# Editing a minibinder against YxjI

The target was YxjI from Loigolactobacillus, possibly a single domain of it.

Target sequence: MLRLYIKEQLMATKGVPLIVRDEKNNPVYLITGRWGLRQDAFTLYTIGGRYVAEIKQTTLGLFPRFDLYLGKEKVGAVKKMYGVWHQFQFVSELNWIIMGDLTNHHYKIYHRTETLLVLDKVILADGDYYELAITHPEDAPICLLLSLVLDHWSIRRDKSPLKRGVTNPIYDV

Starting binder: MIYHYALVSKIKVNGEEKTEIILSLDDDDIEDALYIIDFINGEDVKIYKITFETFKKIFKIMKEIKKQ

Predicted starting complex, target first:
């Protein structure tokens, strides 16, 4: 079990690097990139600067798709799967299923019957953090990059109220 | 050629039998949708080829149901 932390309100659209820390507050990874209008891409490095993984948006519009790379190898793709009773975020090729409350930052990632990730928002002395509890440490790069996409999809769904001056976005699903 | 699909199955939600409909944008999504249906213990899966217009209508209804 590996526990990693990312400070909430990380401003990918501002181009500020994200520092990923362990439970002893040691920096472990660095994530760079930004959210853009045409294509979003994030790159994961070790804190020492070695390239590890990348996620890139490959489609635009109503059904965006993000490709996942471990090194130079594409290992899967993240997409939304729509059902009447269930909504899924799904990682093709890996067959990972994300379930839970993305809006309130409380979700899990499954492969078959195994839980690979538990993500929660936690409150620490210096602010709010996302805690990633990762079952297999080798999955950490992909879990980290997925958490950024999932967080961004949650925020994008709620952004239209800011343009209309509405203070309660409950009605925008 | 790109086709759209609706995968219809029987599932249980809180012990009650419900009809689940999962939309697939293209052929590549069918395998993913079948995996998901197996994950939620879906039974009696039927796959329907649908037009983009029917796809959009179903998607709009899904969003309306989710608001309730």

All structures and binding outcomes here were computed rather than measured.

## Design 1: L25F+F39D

Per the model, L25F+F39D probably left affinity unchanged. The binder's loop residue Phe25 rested on target Phe63, as leucine had. In helix 1, Phe39 had covered target Ile97, Met99 and Tyr110, whereas the small, charged Asp39 reached only Ile97. The contacts did not explain why this loss was tolerated.

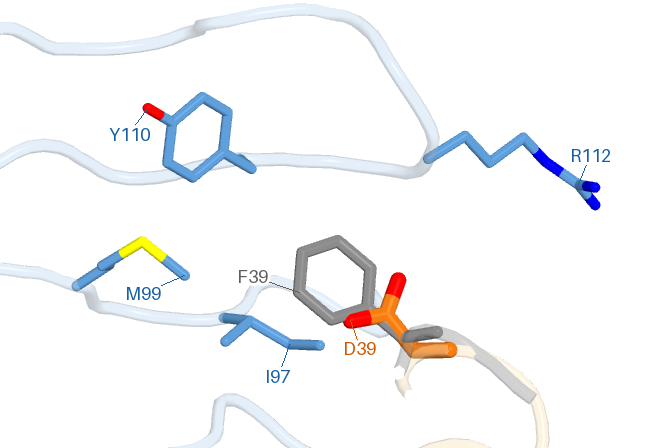
F39D beside target Ile97, Met99, Tyr110 and Arg112, with the old side chain gray, the new one orange and target residues blue. In every panel, a dashed line is a polar contact in that particular model; only those that persist from model to model count as bonds in the text.

## Design 2: E20Q+T51N

Introduced into this binder, E20Q+T51N was a predicted setback. In strand 2, Glu20 had hydrogen-bonded to the backbone of target Val84, Trp85 and His86, and to the His86 side chain. Neutral Gln20 lost the His86 bonds. Loop position 51 made no lasting contact before or after, but neither edit was tested alone.

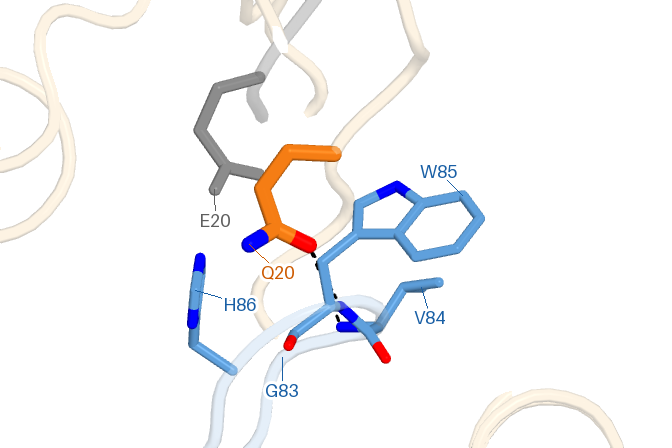
E20Q beside target Gly83, Val84, Trp85 and His86.

## Design 3: H4Y+E20Q+L25G

With H4Y+E20Q+L25G, the binder's predicted hold tightened, and this became the parent sequence. Tyr4 in strand 1 engaged target Phe63, which histidine had not, while Gly25 largely released it. Binder Ile22 met target Phe88, and binder Asp26 formed a salt bridge with target Lys79. Gln20 hydrogen-bonded only to the target's Val84 backbone. The new aromatic contact plausibly helped, although credit belonged to the combination.

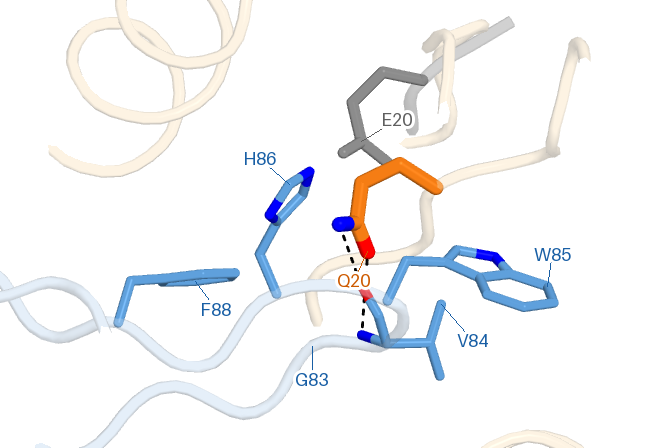
E20Q beside target Gly83, Val84, Trp85, His86 and Phe88.

## Design 4: F39K+I40L

The F39K+I40L binder underperformed the parent sequence in the prediction. Lys39 touched the same target residues as phenylalanine, and neighboring Leu40 added target Phe88 to its contacts with His86 and Met99. A flexible, charged chain may have suited this largely nonpolar patch less well than a ring.

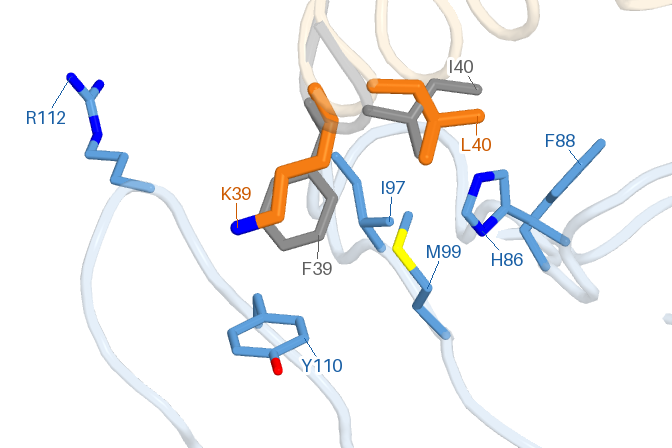
F39K+I40L beside target His86, Phe88, Ile97, Met99, Tyr110 and Arg112.

## Design 5: I22M

I22M likely made the binder far looser than the parent sequence. Both side chains lay against target Phe88, so the contacts did not explain the drop. Isoleucine's rigid, β-branched shape may have supported strand 2 and fitted that ring better.

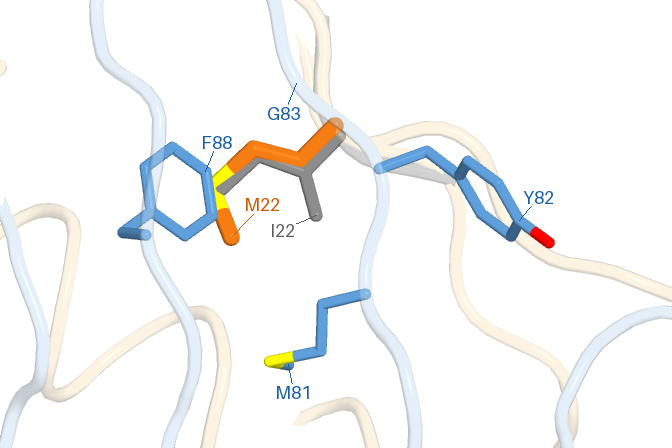
I22M beside target Met81, Tyr82, Gly83 and Phe88.

## Design 6: K18L

The K18L variant's computed binding was much weaker than that of the parent sequence. Leu18, in strand 2, still touched target Trp85, but binder Val13 lost that ring and binder Ile40 lost target His86. Lysine's long chain may have seated the tryptophan better than branched leucine did.

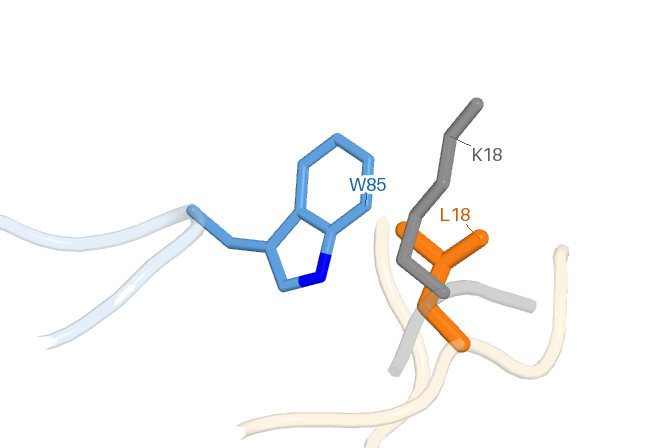
K18L beside target Trp85.

## Design 7: S24V

Per the model, S24V probably boosted affinity, and it was carried forward. Ser24 in strand 2 had only grazed target Phe63, whereas Val24 packed against target Met81. A nonpolar, strand-favoring residue evidently suited this spot, even though binder Asp26 lost its salt bridge to target Lys79.

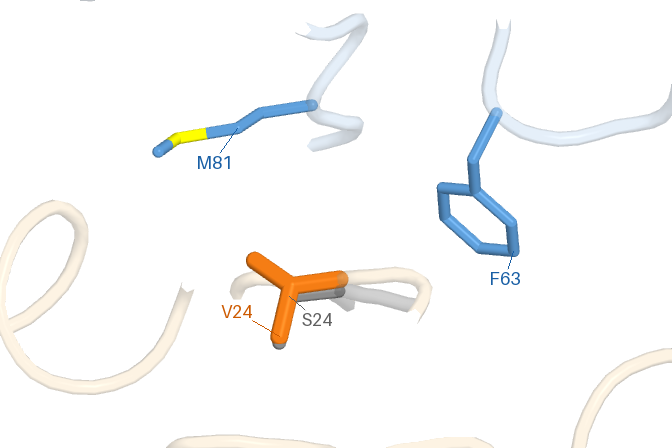
S24V beside target Phe63 and Met81.

## Design 8: F39N

F39N was a setback for predicted binding. Small, polar Asn39 kept target Ile97 but gave up Met99 and Tyr110. This single edit suggested that the ring's coverage was useful, although aspartate had been tolerated alongside L25F in an earlier background.

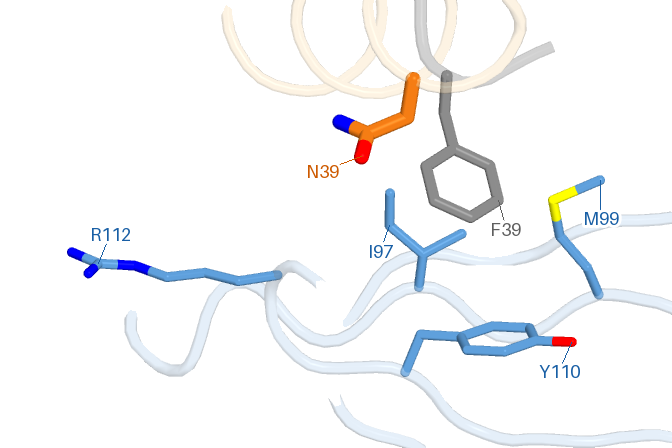
F39N beside target Ile97, Met99, Tyr110 and Arg112.

## Design 9: I21G+I22T+I65W

With I21G+I22T+I65W, the modelled hold loosened greatly. Gly21 gained a backbone hydrogen bond with target Val84, and Thr22 still met target Phe88. In helix 2, bulky Trp65 touched target Val84 instead of Trp85. Stripping nonpolar bulk from strand 2 may have outweighed the new bond, but the edits could not be separated.

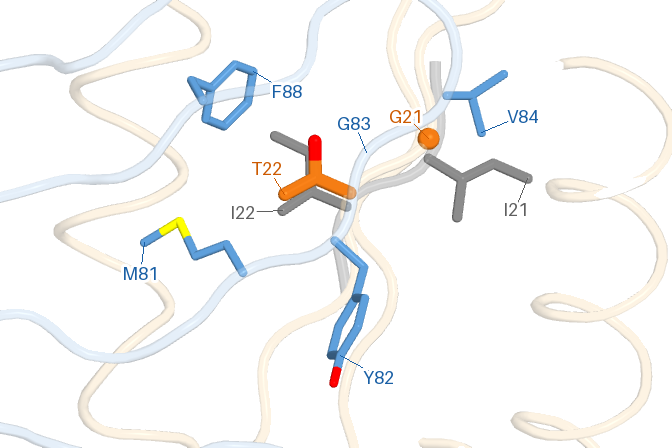
I22T and I21G beside target Met81, Tyr82, Gly83, Val84 and Phe88.

## Design 10: I22L+M62F

The I22L+M62F binder fell far below the parent sequence in predicted binding, and could not be placed reliably on the target. Ile22 had contacted target Phe88, and Met62 in helix 2 had lain along target Tyr82, Gly83 and Val84. Losing the β-branch or forcing in a rigid ring could each have spoiled the fit.

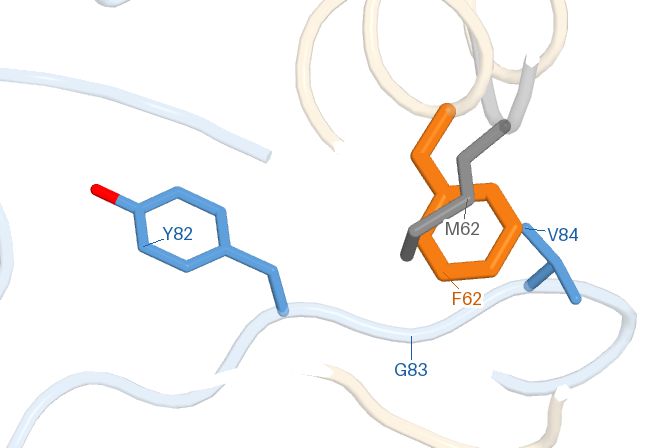
M62F beside target Tyr82, Gly83 and Val84, with the variant laid onto the earlier design's pose.

## Design 11: Y4V+E17K

Y4V+E17K likely made the binder looser. Tyr4 had spanned target Leu62 and Phe63, but the shorter Val4 reached only Phe63. Position 17 in strand 2 stayed off the target with either charge, making lost reach the more direct explanation.

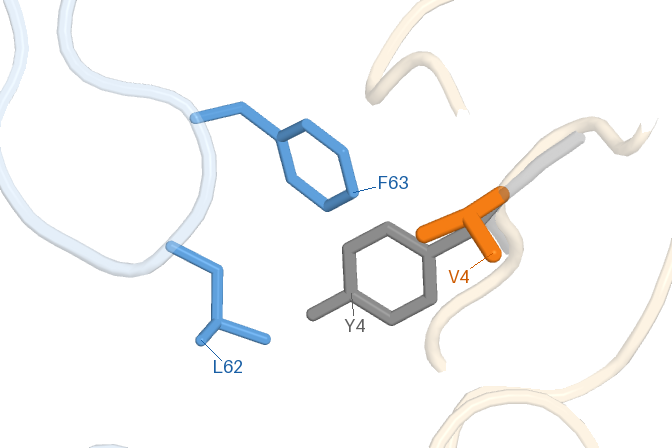
Y4V beside target Leu62 and Phe63.

## Design 12: D32K+F39I+K56Y

Predicted binding of the D32K+F39I+K56Y variant was far weaker, and no dependable bound arrangement emerged. In the parent sequence, Asp32 had touched target Phe90, Phe39 its nonpolar patch, and Lys56 target Leu162. The charge reversal in helix 1 may have repelled nearby target Lys79, though any of the edits could have contributed.

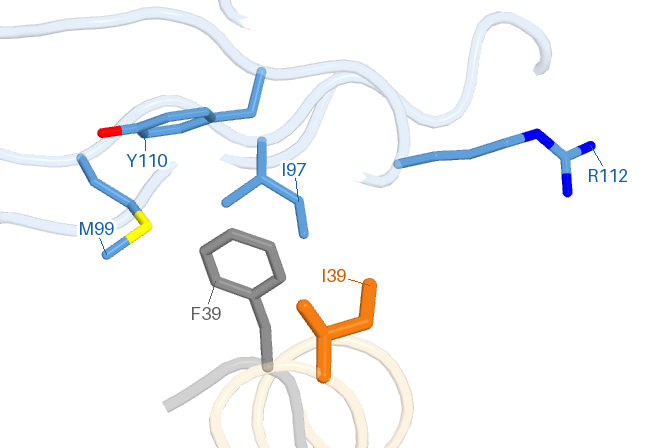
F39I beside target Ile97, Met99, Tyr110 and Arg112.

## Design 13: V13I+I21Y

Per the model, V13I+I21Y probably raised affinity, and this became the parent sequence. In strand 1, the slightly longer Ile13 kept target Trp85 and also reached His86. Tyr21, like isoleucine, only brushed target Tyr82, Gly83 and Val84. Binder Asp32 regained a hydrogen bond to target Ser92. Better packing at position 13 was a plausible cause, though it was not isolated.

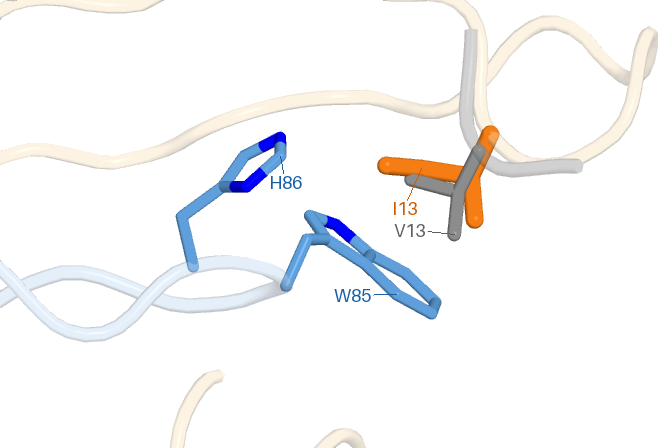
V13I beside target Trp85 and His86.

## Design 14: Y4L+G25D

Introduced into this binder, Y4L+G25D was expected to impair binding. Leu4, like valine, kept target Phe63 but lost Leu62. Asp25 touched Phe63 and formed a salt bridge with target Lys79, while binder Leu23 stopped packing against target Phe63 and Tyr82. The added charge pair apparently could not repay the lost packing.

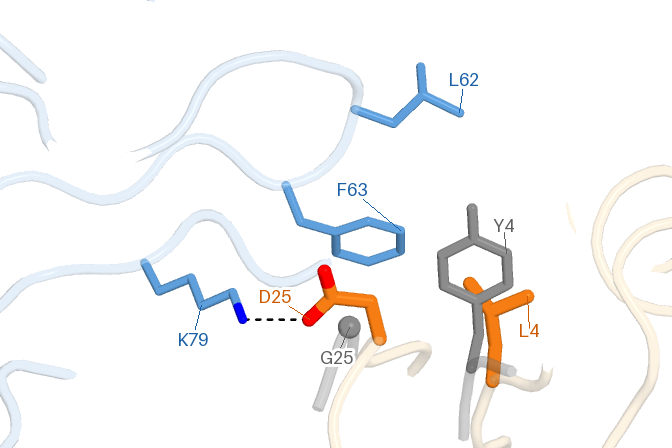
Y4L+G25D beside target Leu62, Phe63 and Lys79.

## Design 15: F55P+I65L

With F55P+I65L, the predicted hold loosened sharply. The binder shifted on the target, and both helix 2 positions lost contact. Phe55 had covered target Leu62 and Phe63, and Ile65 target Val84 and Trp85. Proline lacks both the aromatic ring and a backbone NH, so it may also have distorted the helix.

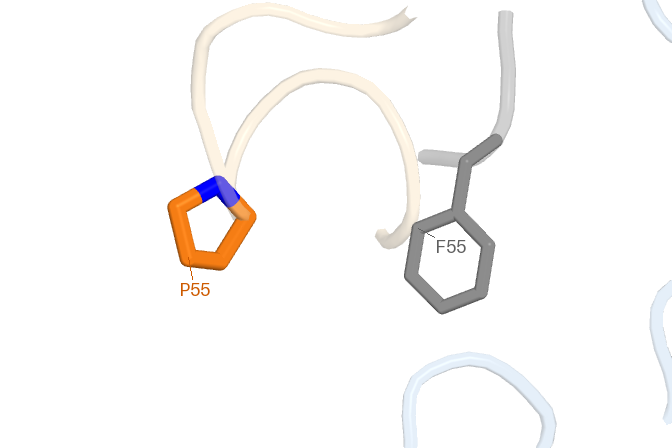
F55P, with the old binder laid onto the new pose and no target residue close enough to draw.

## Design 16: I40L

The I40L binder performed like the parent sequence in the model, and the edit was not kept. Both isomers contacted target His86 and Met99. This tolerance pointed to F39K as the likelier liability in design 4, although the background differed.

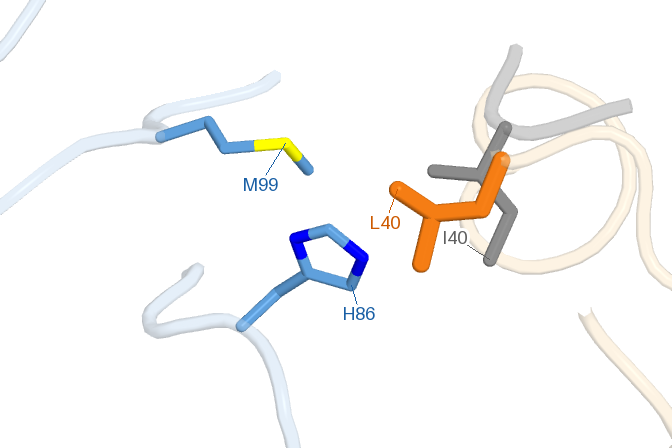
I40L beside target His86 and Met99.

## Design 17: Q20I+V24A

Q20I+V24A likely made the binder much looser. Ile20 touched target Trp85, but its hydrocarbon side chain could not replace glutamine's hydrogen bond to the Val84 backbone. Ala24 lost target Met81, giving up the contact gained with S24V. Both losses probably mattered.

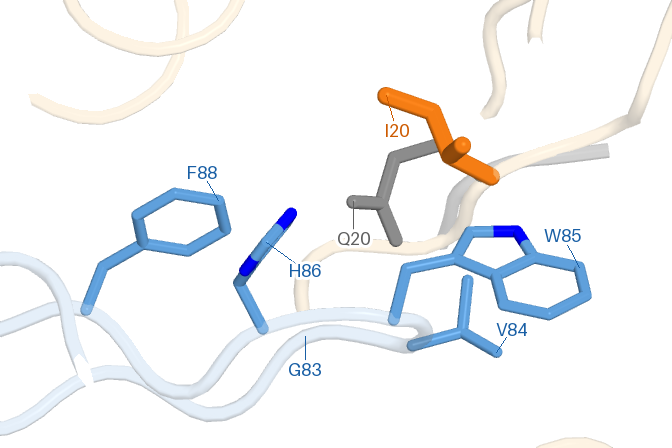
Q20I beside target Gly83, Val84, Trp85, His86 and Phe88.

## The best design

Design 13 was the best overall, carrying H4Y+V13I+E20Q+I21Y+S24V+L25G. Its interface was predicted with confidence, and its computed binding far exceeded that of the starting binder.

Final binder: MIYYYALVSKIKINGEEKTQYILVGDDDDIEDALYIIDFINGEDVKIYKITFETFKKIFKIMKEIKKQ

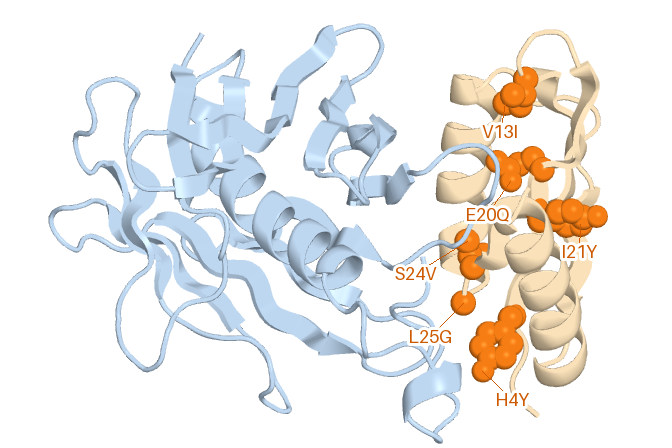
The whole final complex, with the target pale blue, the binder pale orange and side chains that differ from the start as orange spheres.

## What the predictions favored

The predictions favored broad nonpolar packing around a few hydrogen bonds. Binder strand 2 ran along the target's Met81–His86 loop, with Leu23 bonded backbone to backbone with target Tyr82 and the Thr19 backbone bonded to target Trp85. This strand did best with a hydrogen-bonding side chain at position 20, isoleucine at 22 against target Phe88, and valine at 24 against target Met81.

Target Trp85 was best surrounded by binder Ile11, Ile13, Lys18 and Ile65, and target Leu62 and Phe63 by large aromatics at binder positions 4 and 55. Binder Met62 lay along target Tyr82–Val84. In helix 1, the preferred arrangement set Tyr35, Ile36 and Phe39 over the target's strands, with isoleucine or leucine at 40, Asp29 at target Lys79 and Asp32 at target Ser92.

The clearest edits to avoid were I22M, K18L and F39N. Evidence from combined edits also argued against smaller residues at position 4, lysine at 32 and proline in helix 2. Neither an added salt bridge nor an extra backbone hydrogen bond guaranteed better predicted binding.